# An Fv against the helical face of a DUF86 protein

An aspartate, set among hydrophobic helical side chains, marked this site on a DUF86 domain-containing protein from Synechococcales. All structures and effects on binding described here are a prediction model's estimates, presumably reasonable but never measured.

Target: MQRNSSAYLNDILEAASAIQDATAGIDESTYSATRLIRSSVEREFIIIGEALKVIAQRDPQLFAAIPEGRQIIDFRNLLAHEYLKVSDRVVLGAIQTDLPVLVQLATS

Starting Fv: VH: EVQLVESGGGLVQPGGSLRLSCAASGFKFEYASMHWVRQAPGKGLEWVASIRISTGSTSYADSVKGRFTISADTSKNTAYLQMNSLRAEDTAVYYCARGSTFKYIPRPTLAYWGQGTLVTVSS VL: DIQMTQSPSSLSASVGDRVTITCRASQSIEIFLAWYQQKPGKAPKLLIYSTIFLQSGVPSRFSGSRSGTDFTLTISSLQPEDFATYYCQQSFDYPLTFGQGTKVEIK

Modelled complex:
């Protein structure tokens, strides 16, 4: 293996930290108005999804220990999907509520 | 394998109380949301209450607010529904269901259900 | 509260038919719509979550789609085991709400 599973877990944690730093203390109207923040967040979720996809392929036992990891992979697709793109409210909600849960799961 | 087993249903008079239990296994209980959904005989599904285990956050249908309390005990992997001041319209099969770890990321809302327990409120 | 209106309330179909069930939300619920199947005496079973995603173990003949606040469950070729009652449910906001159900019967 060129990179092991712990390296991909670290990629997830670094990307999550970047999202949390970029969005600390902002509200929905600020998030919606700030294209650079939205684009950075979307990029970091793509990184998270790609890391999870590699873990799912290469280390299925580890992937099974991350509840609903497939749903996070699917979420990255919705960020770019023209027809089914989720709203900024949903993205900010995911950052504020769901991302801390992912971080907790990835550190265990 | 995910398993949810409800218990505590039965016959009770109006104004009475019951406590339902939902014993859970096969998943990380502390990361789940747990839900109660009821179905009156011959009727559709009605959401009753939810709890997010990690935060203790609860939500209730207007029809049960102030009378029902959802809770959980992580040491027993069990969710509860305390039902007080029961009325005839509370008669239903009560299902517990496991929801998602996530609230906003696309997620299976009520992916796993128990078998249901019948509550009959009748004088 | 967000009301979910299902149609039709019942339908009759034959094995092999394409079946379509519609659910309309009273306000935007974005993609947060699930479909459940329930057989008599059994608990509901999740088929589709977030409009389009099949739950694990659900056959690919089931699909979901959206146009605004109108959501559709499609069974591309009805099988004998698909005769059941189907419910939509929104998970966008509390209180969580279900459609009234659509009974799919054998013709």
């Amino acid at each position: 293996m060129q990179r092991n599973s712990s390296a991909y877990l670290n990629d997830i944690l670094e990307a999550a930290s970047a999202i949390q730093d970029a969005t600390a203390g902002i509200d929905e109207s600020t998030y919606s108005a700030t294209r650079l923040i939205r684009s950075s967040v979307e990029r970091e979720f793509i990184i998270i999804g790609e890391a999870l996809k590699v873990i799912a392929q290469r280390d299925p036992q580890l992937f099974a220990a991350i509840p609903e990891g497939r749903q996070i992979i699917d979420f990255r697709n919705l960020l770019a999907h023209e027809y089914l793109k989720v709203s900024d409210r949903v993205v900010l909600g995911a950052i504020q509520t769901d991302l801390p849960v992912l971080v907790q799961l990835a550190t265990s | 394998e995910v398993q949810l087993v409800e218990s505590g249903g039965g016959l009770v008079q109006p104004g009475g109380s019951l406590r339902l239990s939902c014993a859970a296994s096969g998943f990380k209980f502390e990361y789940a949301s747990m839900h109660w959904v009821r179905q009156a005989p011959g009727k559709g599904l009605e959401w009753v209450a939810s709890i997010r285990i990690s935060t203790g956050s609860t939500s209730y249908a207007d029809s049960v607010k102030g009378r029902f309390t959802i809770s959980a005990d992580t040491s027993k992997n069990t969710a509860y529904l305390q039902m007080n001041s029961l009325r005839a319209e509370d008669t239903a099969v009560y299902y517990c269901a496991r929801g998602s770890t996530f609230k906003y990321i696309p997620r299976p809302t009520l992916a796993y259900w128990g078998q249901g327990t019948l509550v009959t409120v009748s004088s | 509260d967000i009301q979910m209106t299902q149609s039709p309330s019942s339908l009759s179909a034959s094995v092999g038919d394409r079946v379509t069930i519609t659910c309309r939300a009273s306000q935007s619920i974005e993609i947060f719509l699930a479909w459940y199947q329930q057989k008599p005496g059994k608990a509901p079973k999740l088929l589709i979550y977030s409009t389009i995603f099949l739950q694990s173990g659900v056959p690919s003949r089931f699909s979901g789609s959206r146009s605004g606040t109108d959501f559709t469950l499609t069974i591309s070729s009805l099988q004998p085991e698909d005769f059941a009652t189907y419910y939509c449910q929104q998970s966008f906001d509390y209180p969580l709400t279900f459609g009234q159900g659509t009974k799919v019967e054998i013709k």

Numbering is sequential along each chain. Binder residues are labelled heavy or light, and all others belong to the target.

Initially that aspartate, Asp98, hydrogen-bonded to the CDR-H3 backbone at heavy Lys103, Tyr104 and Ile105. CDR-H1 reached Gln104 and Leu105, while the light chain lay across the surface from Gln71 to Val90.

## CDR-H3 beside Glu68

The first candidate combined heavy K28I, F102N and R107H. The phenylalanine had nestled among Glu68, Ile72, Asp98 and Val101, whereas the lysine and arginine only grazed the target. Predicted engagement fell far below that of the parent sequence, the best design so far. No reliable pose emerged, plausibly because a small amide could not replace the ring, though no swap was isolated.

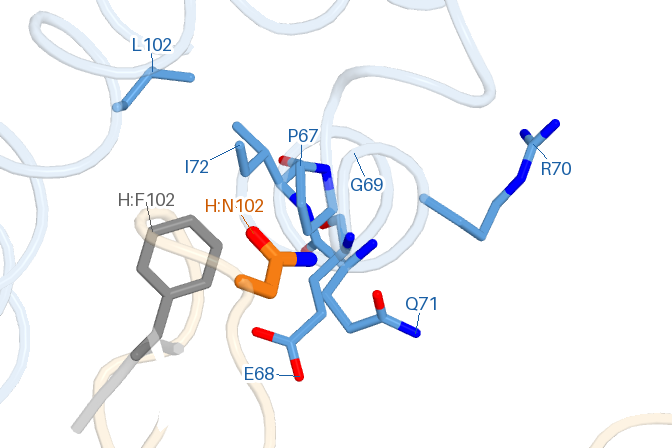
Heavy F102N laid onto the parent's pose near Glu68 and Ile72, with the old side chain gray, the new orange and target residues blue. Each close-up shows one of several predicted models, with close polar atoms joined by dashes; the discussion ignores those that don't recur across predictions.

Heavy K28M and S100R replaced that lysine, near Pro67, and a serine hydrogen-bonded to Glu68. According to the prediction, this candidate bound far worse. It could not be placed confidently; perhaps arginine was too bulky despite its complementary charge.

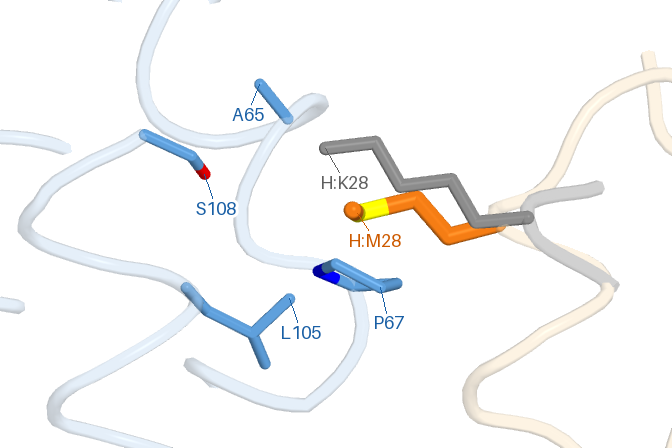
Heavy K28M near target Ala65, Pro67 and Ser108.

## The light-chain flank and the hydrophobic centre

Light E30V and F53Y changed a glutamate bonded to Ser87 and a ring resting on Asp74 and Leu78. Computed affinity stood far below the parent's. The valine met Val90, the tyrosine kept only Leu78, and heavy-chain hydrogen bonds to Glu68 and Gln104 disappeared, suggesting that the whole Fv had shifted.

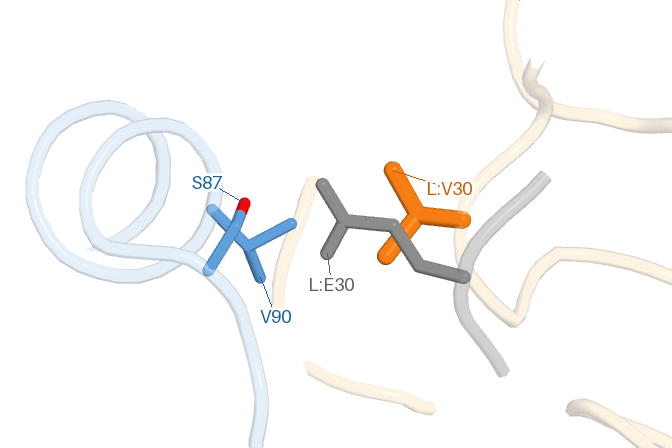
Light E30V near target Ser87 and Val90.

Light E30Y replaced the same glutamate, while light Y49F removed a hydroxyl bonded to Gln71. The pair was predicted to be strongly unfavorable. The new tyrosine lay against Ser87, Arg89 and Val90, but the phenylalanine hardly reached Gln71. Added packing apparently did not repay the lost hydrogen bonds.

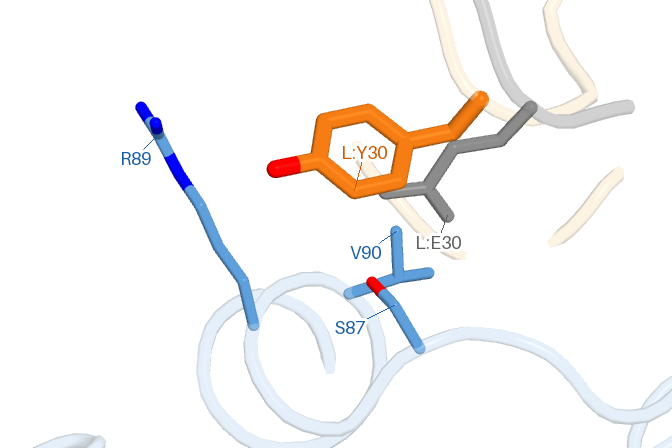
Light E30Y near target Ser87, Arg89 and Val90.

Next came heavy I105N with light I31V and F92Y. Heavy Ile105 had sat among Gln71, Ile72, Phe75, Ala94 and Asp98; light Ile31 touched Val86, and light Phe92 brushed Arg89. The swaps seemed to leave modelled affinity much lower, with no dependable pose. An amide in that largely hydrophobic pocket was the likeliest cause.

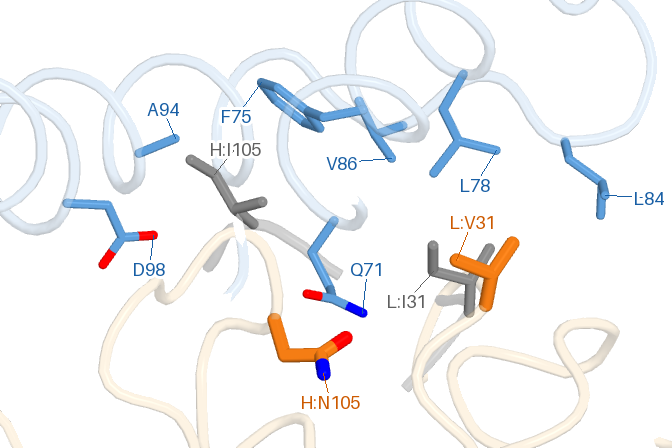
Heavy I105N and light I31V overlaid on the parent's pose near target Phe75, Val86 and Ala94.

Heavy Y31P and F102Y, with light I31V, altered the tyrosine holding Gln104 and Leu105, the ring against Ile72 and the Val86 contact. Had they been adopted, predicted binding would have roughly matched that of the parent sequence, which was retained. The proline made no lasting contact, the valine moved to Leu84, and heavy Tyr102 preserved the ring's packing while bonding to the Pro67 backbone. Gains and losses may have cancelled.

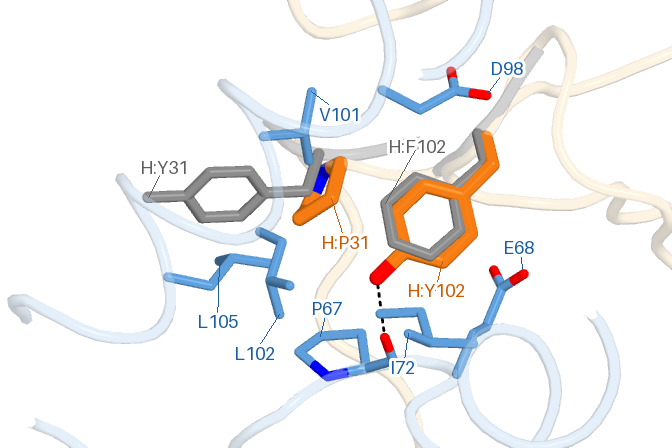
Heavy F102Y and Y31P near target Pro67, Ile72 and Leu105.

Heavy K28S with light E30L and F92W changed the Ser87 partner and the residues skimming Pro67 and Arg89. The computed effect on engagement was a large reduction. Tryptophan settled against Arg89, but the serine was disengaged and the leucine nearly so. Losing the Ser87 bond may have mattered, as in the other swaps of light Glu30.

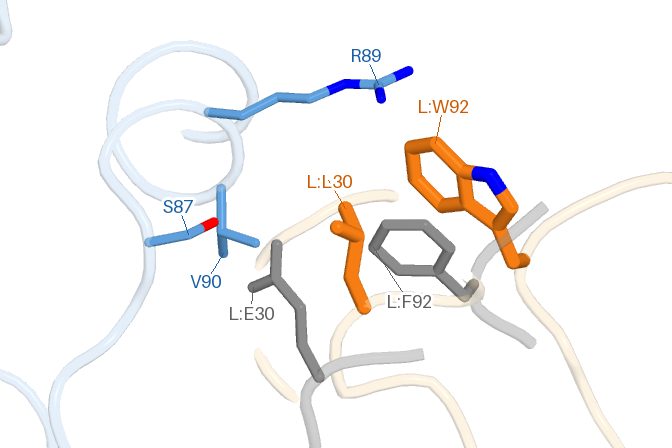
Light E30L and F92W near target Ser87, Arg89 and Val90.

## The CDR-H3 tip over Asp98

Heavy F102Y, Y104R and I105Y changed the side chains surrounding Asp98, including the tyrosine lying along Val90, Gly93, Ala94 and Thr97. This candidate was predicted to bind far worse, and its pose was uncertain. Since heavy F102Y had been tolerated, suspicion fell on the new charge or on crowding in the isoleucine's pocket.

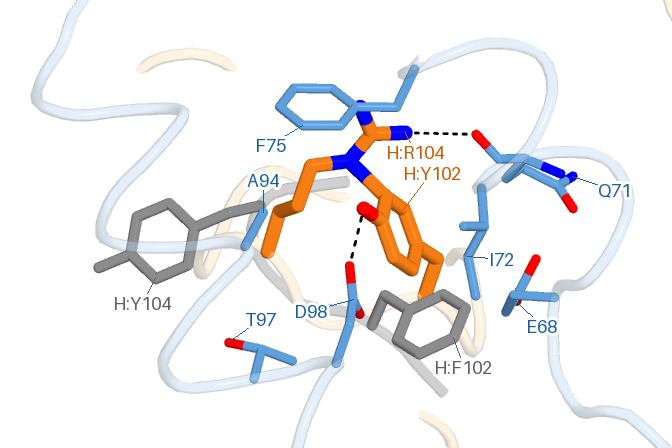
Heavy F102Y and Y104R near target Ile72, Ala94 and Asp98.

Heavy Y104D and light Y49F removed that same tyrosine ring and the hydroxyl serving Gln71. Expected affinity stood far below the parent's, without a trustworthy pose. A carboxylate would cover little of the helix and might repel Asp98, although the light swap could also have contributed.

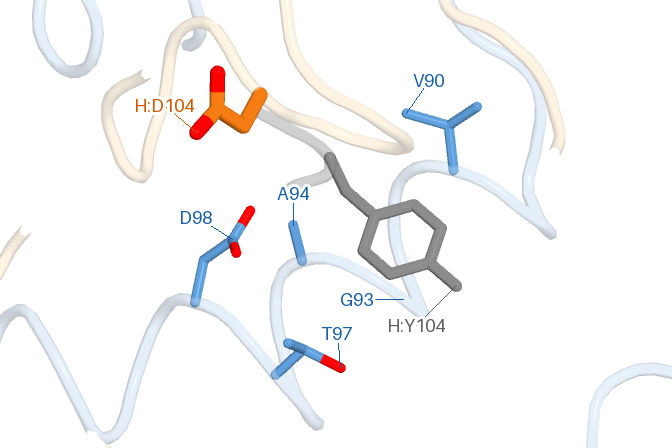
Heavy Y104D superposed on the parent's pose near target Gly93, Ala94 and Asp98.

## CDR-H1 and the length of CDR-H3

Heavy Y31I replaced the tyrosine on Gln104 and Leu105, and light Y94L one with no stable target contact. The pair was predicted to be favorable and entered the parent sequence. The isoleucine merely brushed Leu105 and the leucine stayed clear, so the contacts did not explain the gain.

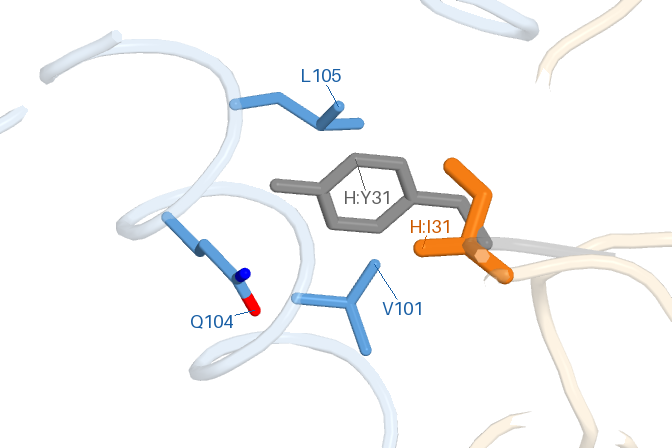
Heavy Y31I near target Val101, Gln104 and Leu105.

On this background, heavy F102Y and I105V altered the residues against Val101 and Phe75, respectively. They seemed to leave computed affinity about where it was, and were not kept. The tyrosine retained the ring's packing, and the valine still met Phe75 and bonded to Asp98 through its backbone. Similar shapes apparently sufficed.

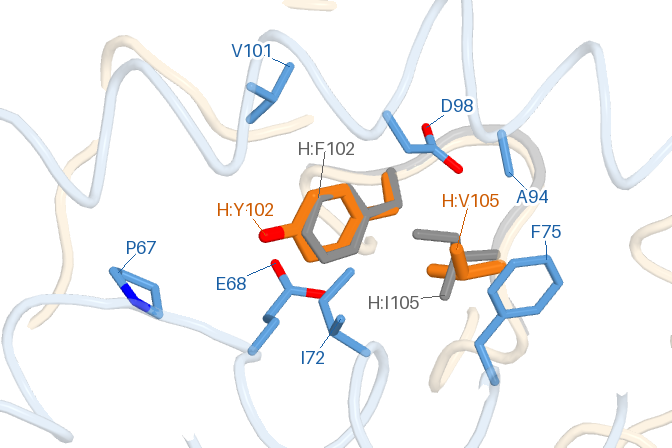
Heavy F102Y and I105V near target Ile72, Phe75 and Asp98.

Heavy R98M and F102S with light Y49I replaced an arginine skirting Glu68, the central ring, and a tyrosine now bonded to both Gln71 and Asp74. The parent sequence remained by far the better predicted binder. No convincing pose formed, possibly because serine, like asparagine earlier, left the ring's space unfilled.

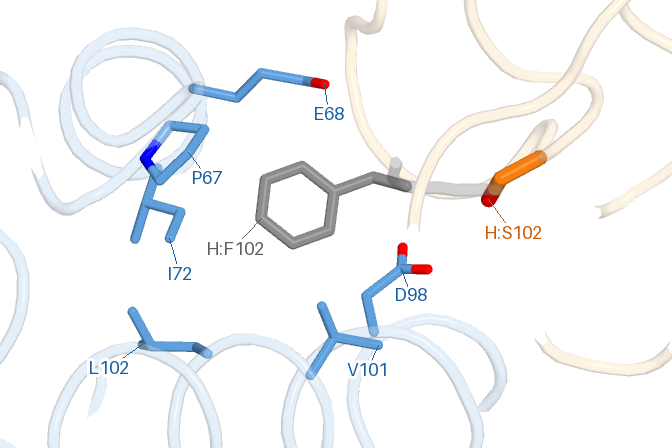
Heavy F102S laid onto the parent's pose near target Glu68, Ile72 and Val101.

Heavy R98K and R107Y exchanged arginines that lightly touched Glu68, the latter also Gln71. Modelled engagement dropped sharply. The lysine formed a salt bridge with Glu68, but the tyrosine found no steady partner and heavy Ile105 left Gln71. The arginines may have supported the loop's shape.

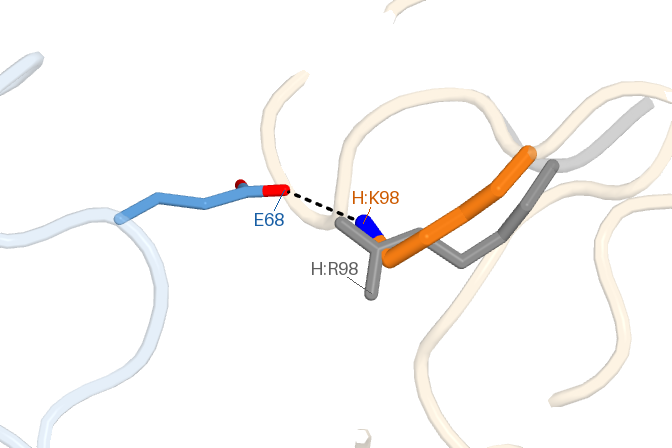
Heavy R98K beside target Glu68.

## Between the chains, around Gln71

Heavy P108Y changed a proline resting on Gln71, and light I31V shortened a side chain against Leu84 and Val86. According to the prediction, this candidate bound better, and it became the parent sequence. The valine touched Leu78 and Leu84; the tyrosine made no lasting contact, but heavy Phe102 now reached Leu102. CDR-H3 may have reseated, though neither swap could be credited alone.

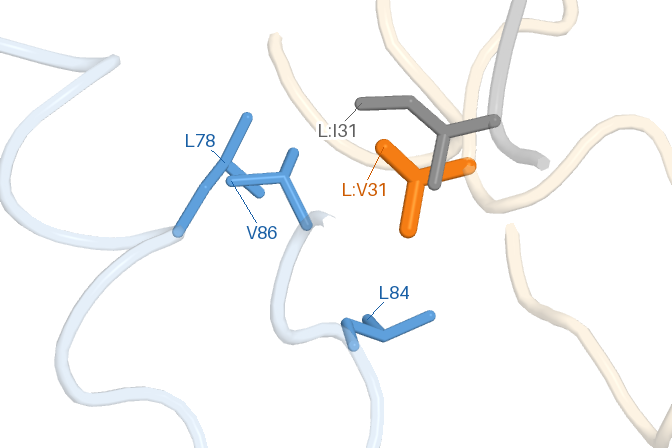
Light I31V near target Leu78, Leu84 and Val86.

Heavy T101S trimmed a threonine that bonded to Glu68 and leaned on Pro67, while light F92P replaced a ring now clear of the target. Predicted affinity stood far below the parent's. Serine kept the Glu68 bonds but lost Pro67. The contacts explained little, and proline may have distorted CDR-L3.

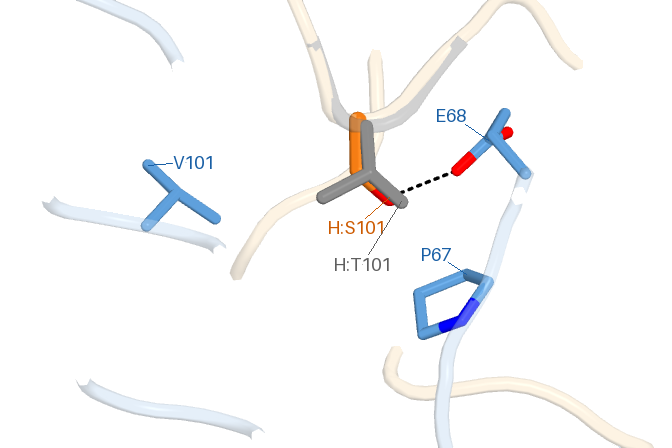
Heavy T101S near target Pro67 and Glu68.

Heavy E30S and P106G came with light L96A; of the old residues, only the proline steadily touched the target, at Gln71. The set was computed to be favorable and was carried forward. Glycine only grazed Gln71 and the other new residues stayed clear, but heavy Ser100 now bonded to Gln71, heavy Ile105 regained packing against Asp98, and heavy Ile31 closed onto Leu105. Smaller residues perhaps let the loops settle.

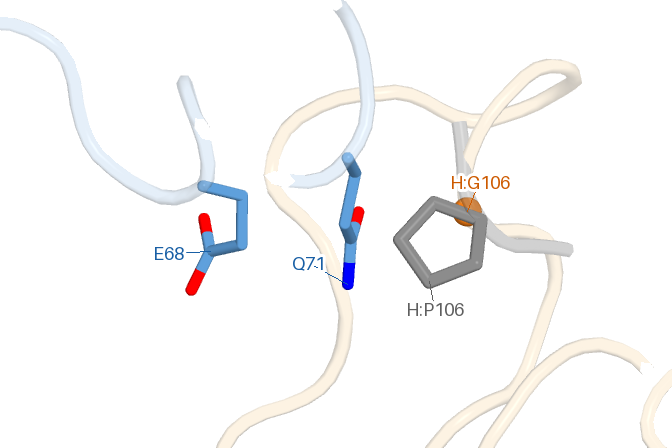
Heavy P106G near target Glu68 and Gln71.

Heavy T101N and light Y49F changed hydrogen-bond partners of Glu68 and Asp74, respectively. They appeared to leave predicted affinity lower. The asparagine made only glancing contacts, and the phenylalanine lay against Arg70, Gln71 and Asp74. Both target carboxylates had lost donors, which probably accounted for the decline.

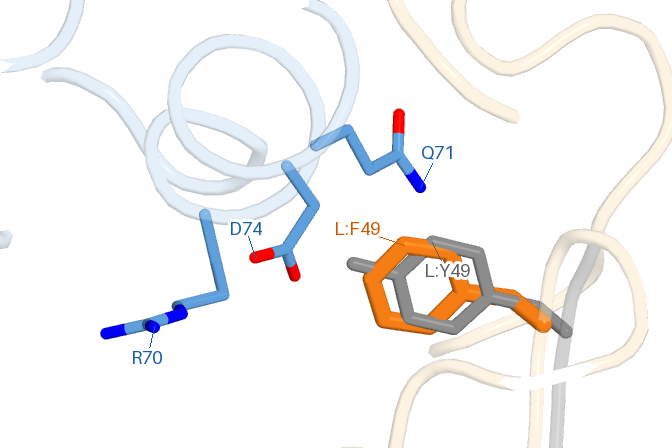
Light Y49F near target Arg70, Gln71 and Asp74.

Heavy S100G and G106D with light T51R replaced the serine bonded to Gln71, the glycine grazing it and a threonine brushing Leu84. Had they gone ahead, the parent would have been much the better binder in the model. The arginine rested on Leu84, but the serine's bond was gone, and the aspartate, lying against Gln71, came close enough to Glu68 to suggest repulsion.

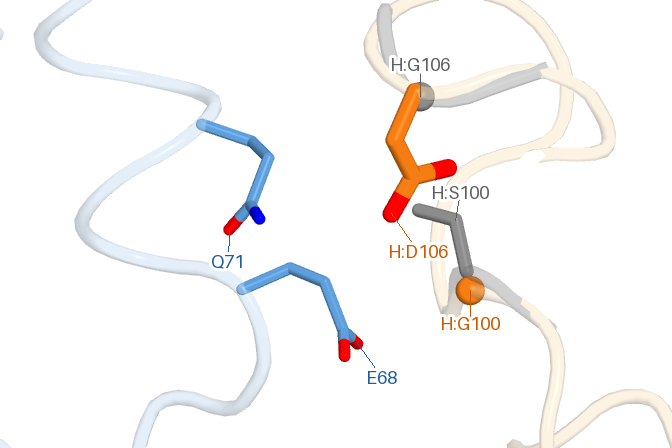
Heavy G106D and S100G near target Glu68 and Gln71.

## The whole interface

The best design carried heavy E30S, Y31I, P106G and P108Y with light I31V, Y94L and L96A. It was predicted to bind far better than the starting Fv, through a confidently modelled interface.

Final Fv: VH: EVQLVESGGGLVQPGGSLRLSCAASGFKFSIASMHWVRQAPGKGLEWVASIRISTGSTSYADSVKGRFTISADTSKNTAYLQMNSLRAEDTAVYYCARGSTFKYIGRYTLAYWGQGTLVTVSS VL: DIQMTQSPSSLSASVGDRVTITCRASQSIEVFLAWYQQKPGKAPKLLIYSTIFLQSGVPSRFSGSRSGTDFTLTISSLQPEDFATYYCQQSFDLPATFGQGTKVEIK

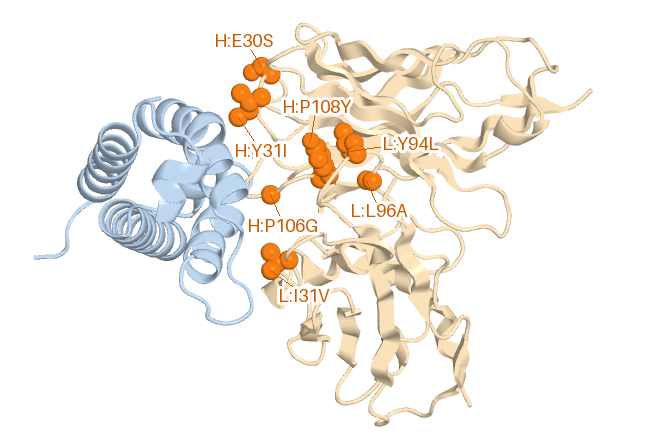
The final complex, with the target pale blue, the binder pale orange and side chains that differ from the start as orange spheres.

The predictions favored a CDR-H3 tip presenting its backbone to Asp98, with phenylalanine or tyrosine at heavy 102, tyrosine at heavy 104, and isoleucine or valine at heavy 105. Around that core they favored polar partners: heavy Arg98 and Thr101 for Glu68, heavy Ser100 for Gln71, light Tyr49 for Asp74 and light Glu30 for Ser87. Hydrophobic light Val31, Phe32, Ile52 and Phe53 covered the patch from Leu78 to Val90.

Because swaps always came in groups, these preferences remain inferences. The predictions disfavored small polar or charged replacements in the core, an acid beside Glu68, and trading the flanking hydrogen bonds for packing. The predicted gains came from changing peripheral and loop-supporting residues, mostly to smaller ones, while leaving the core side chains intact.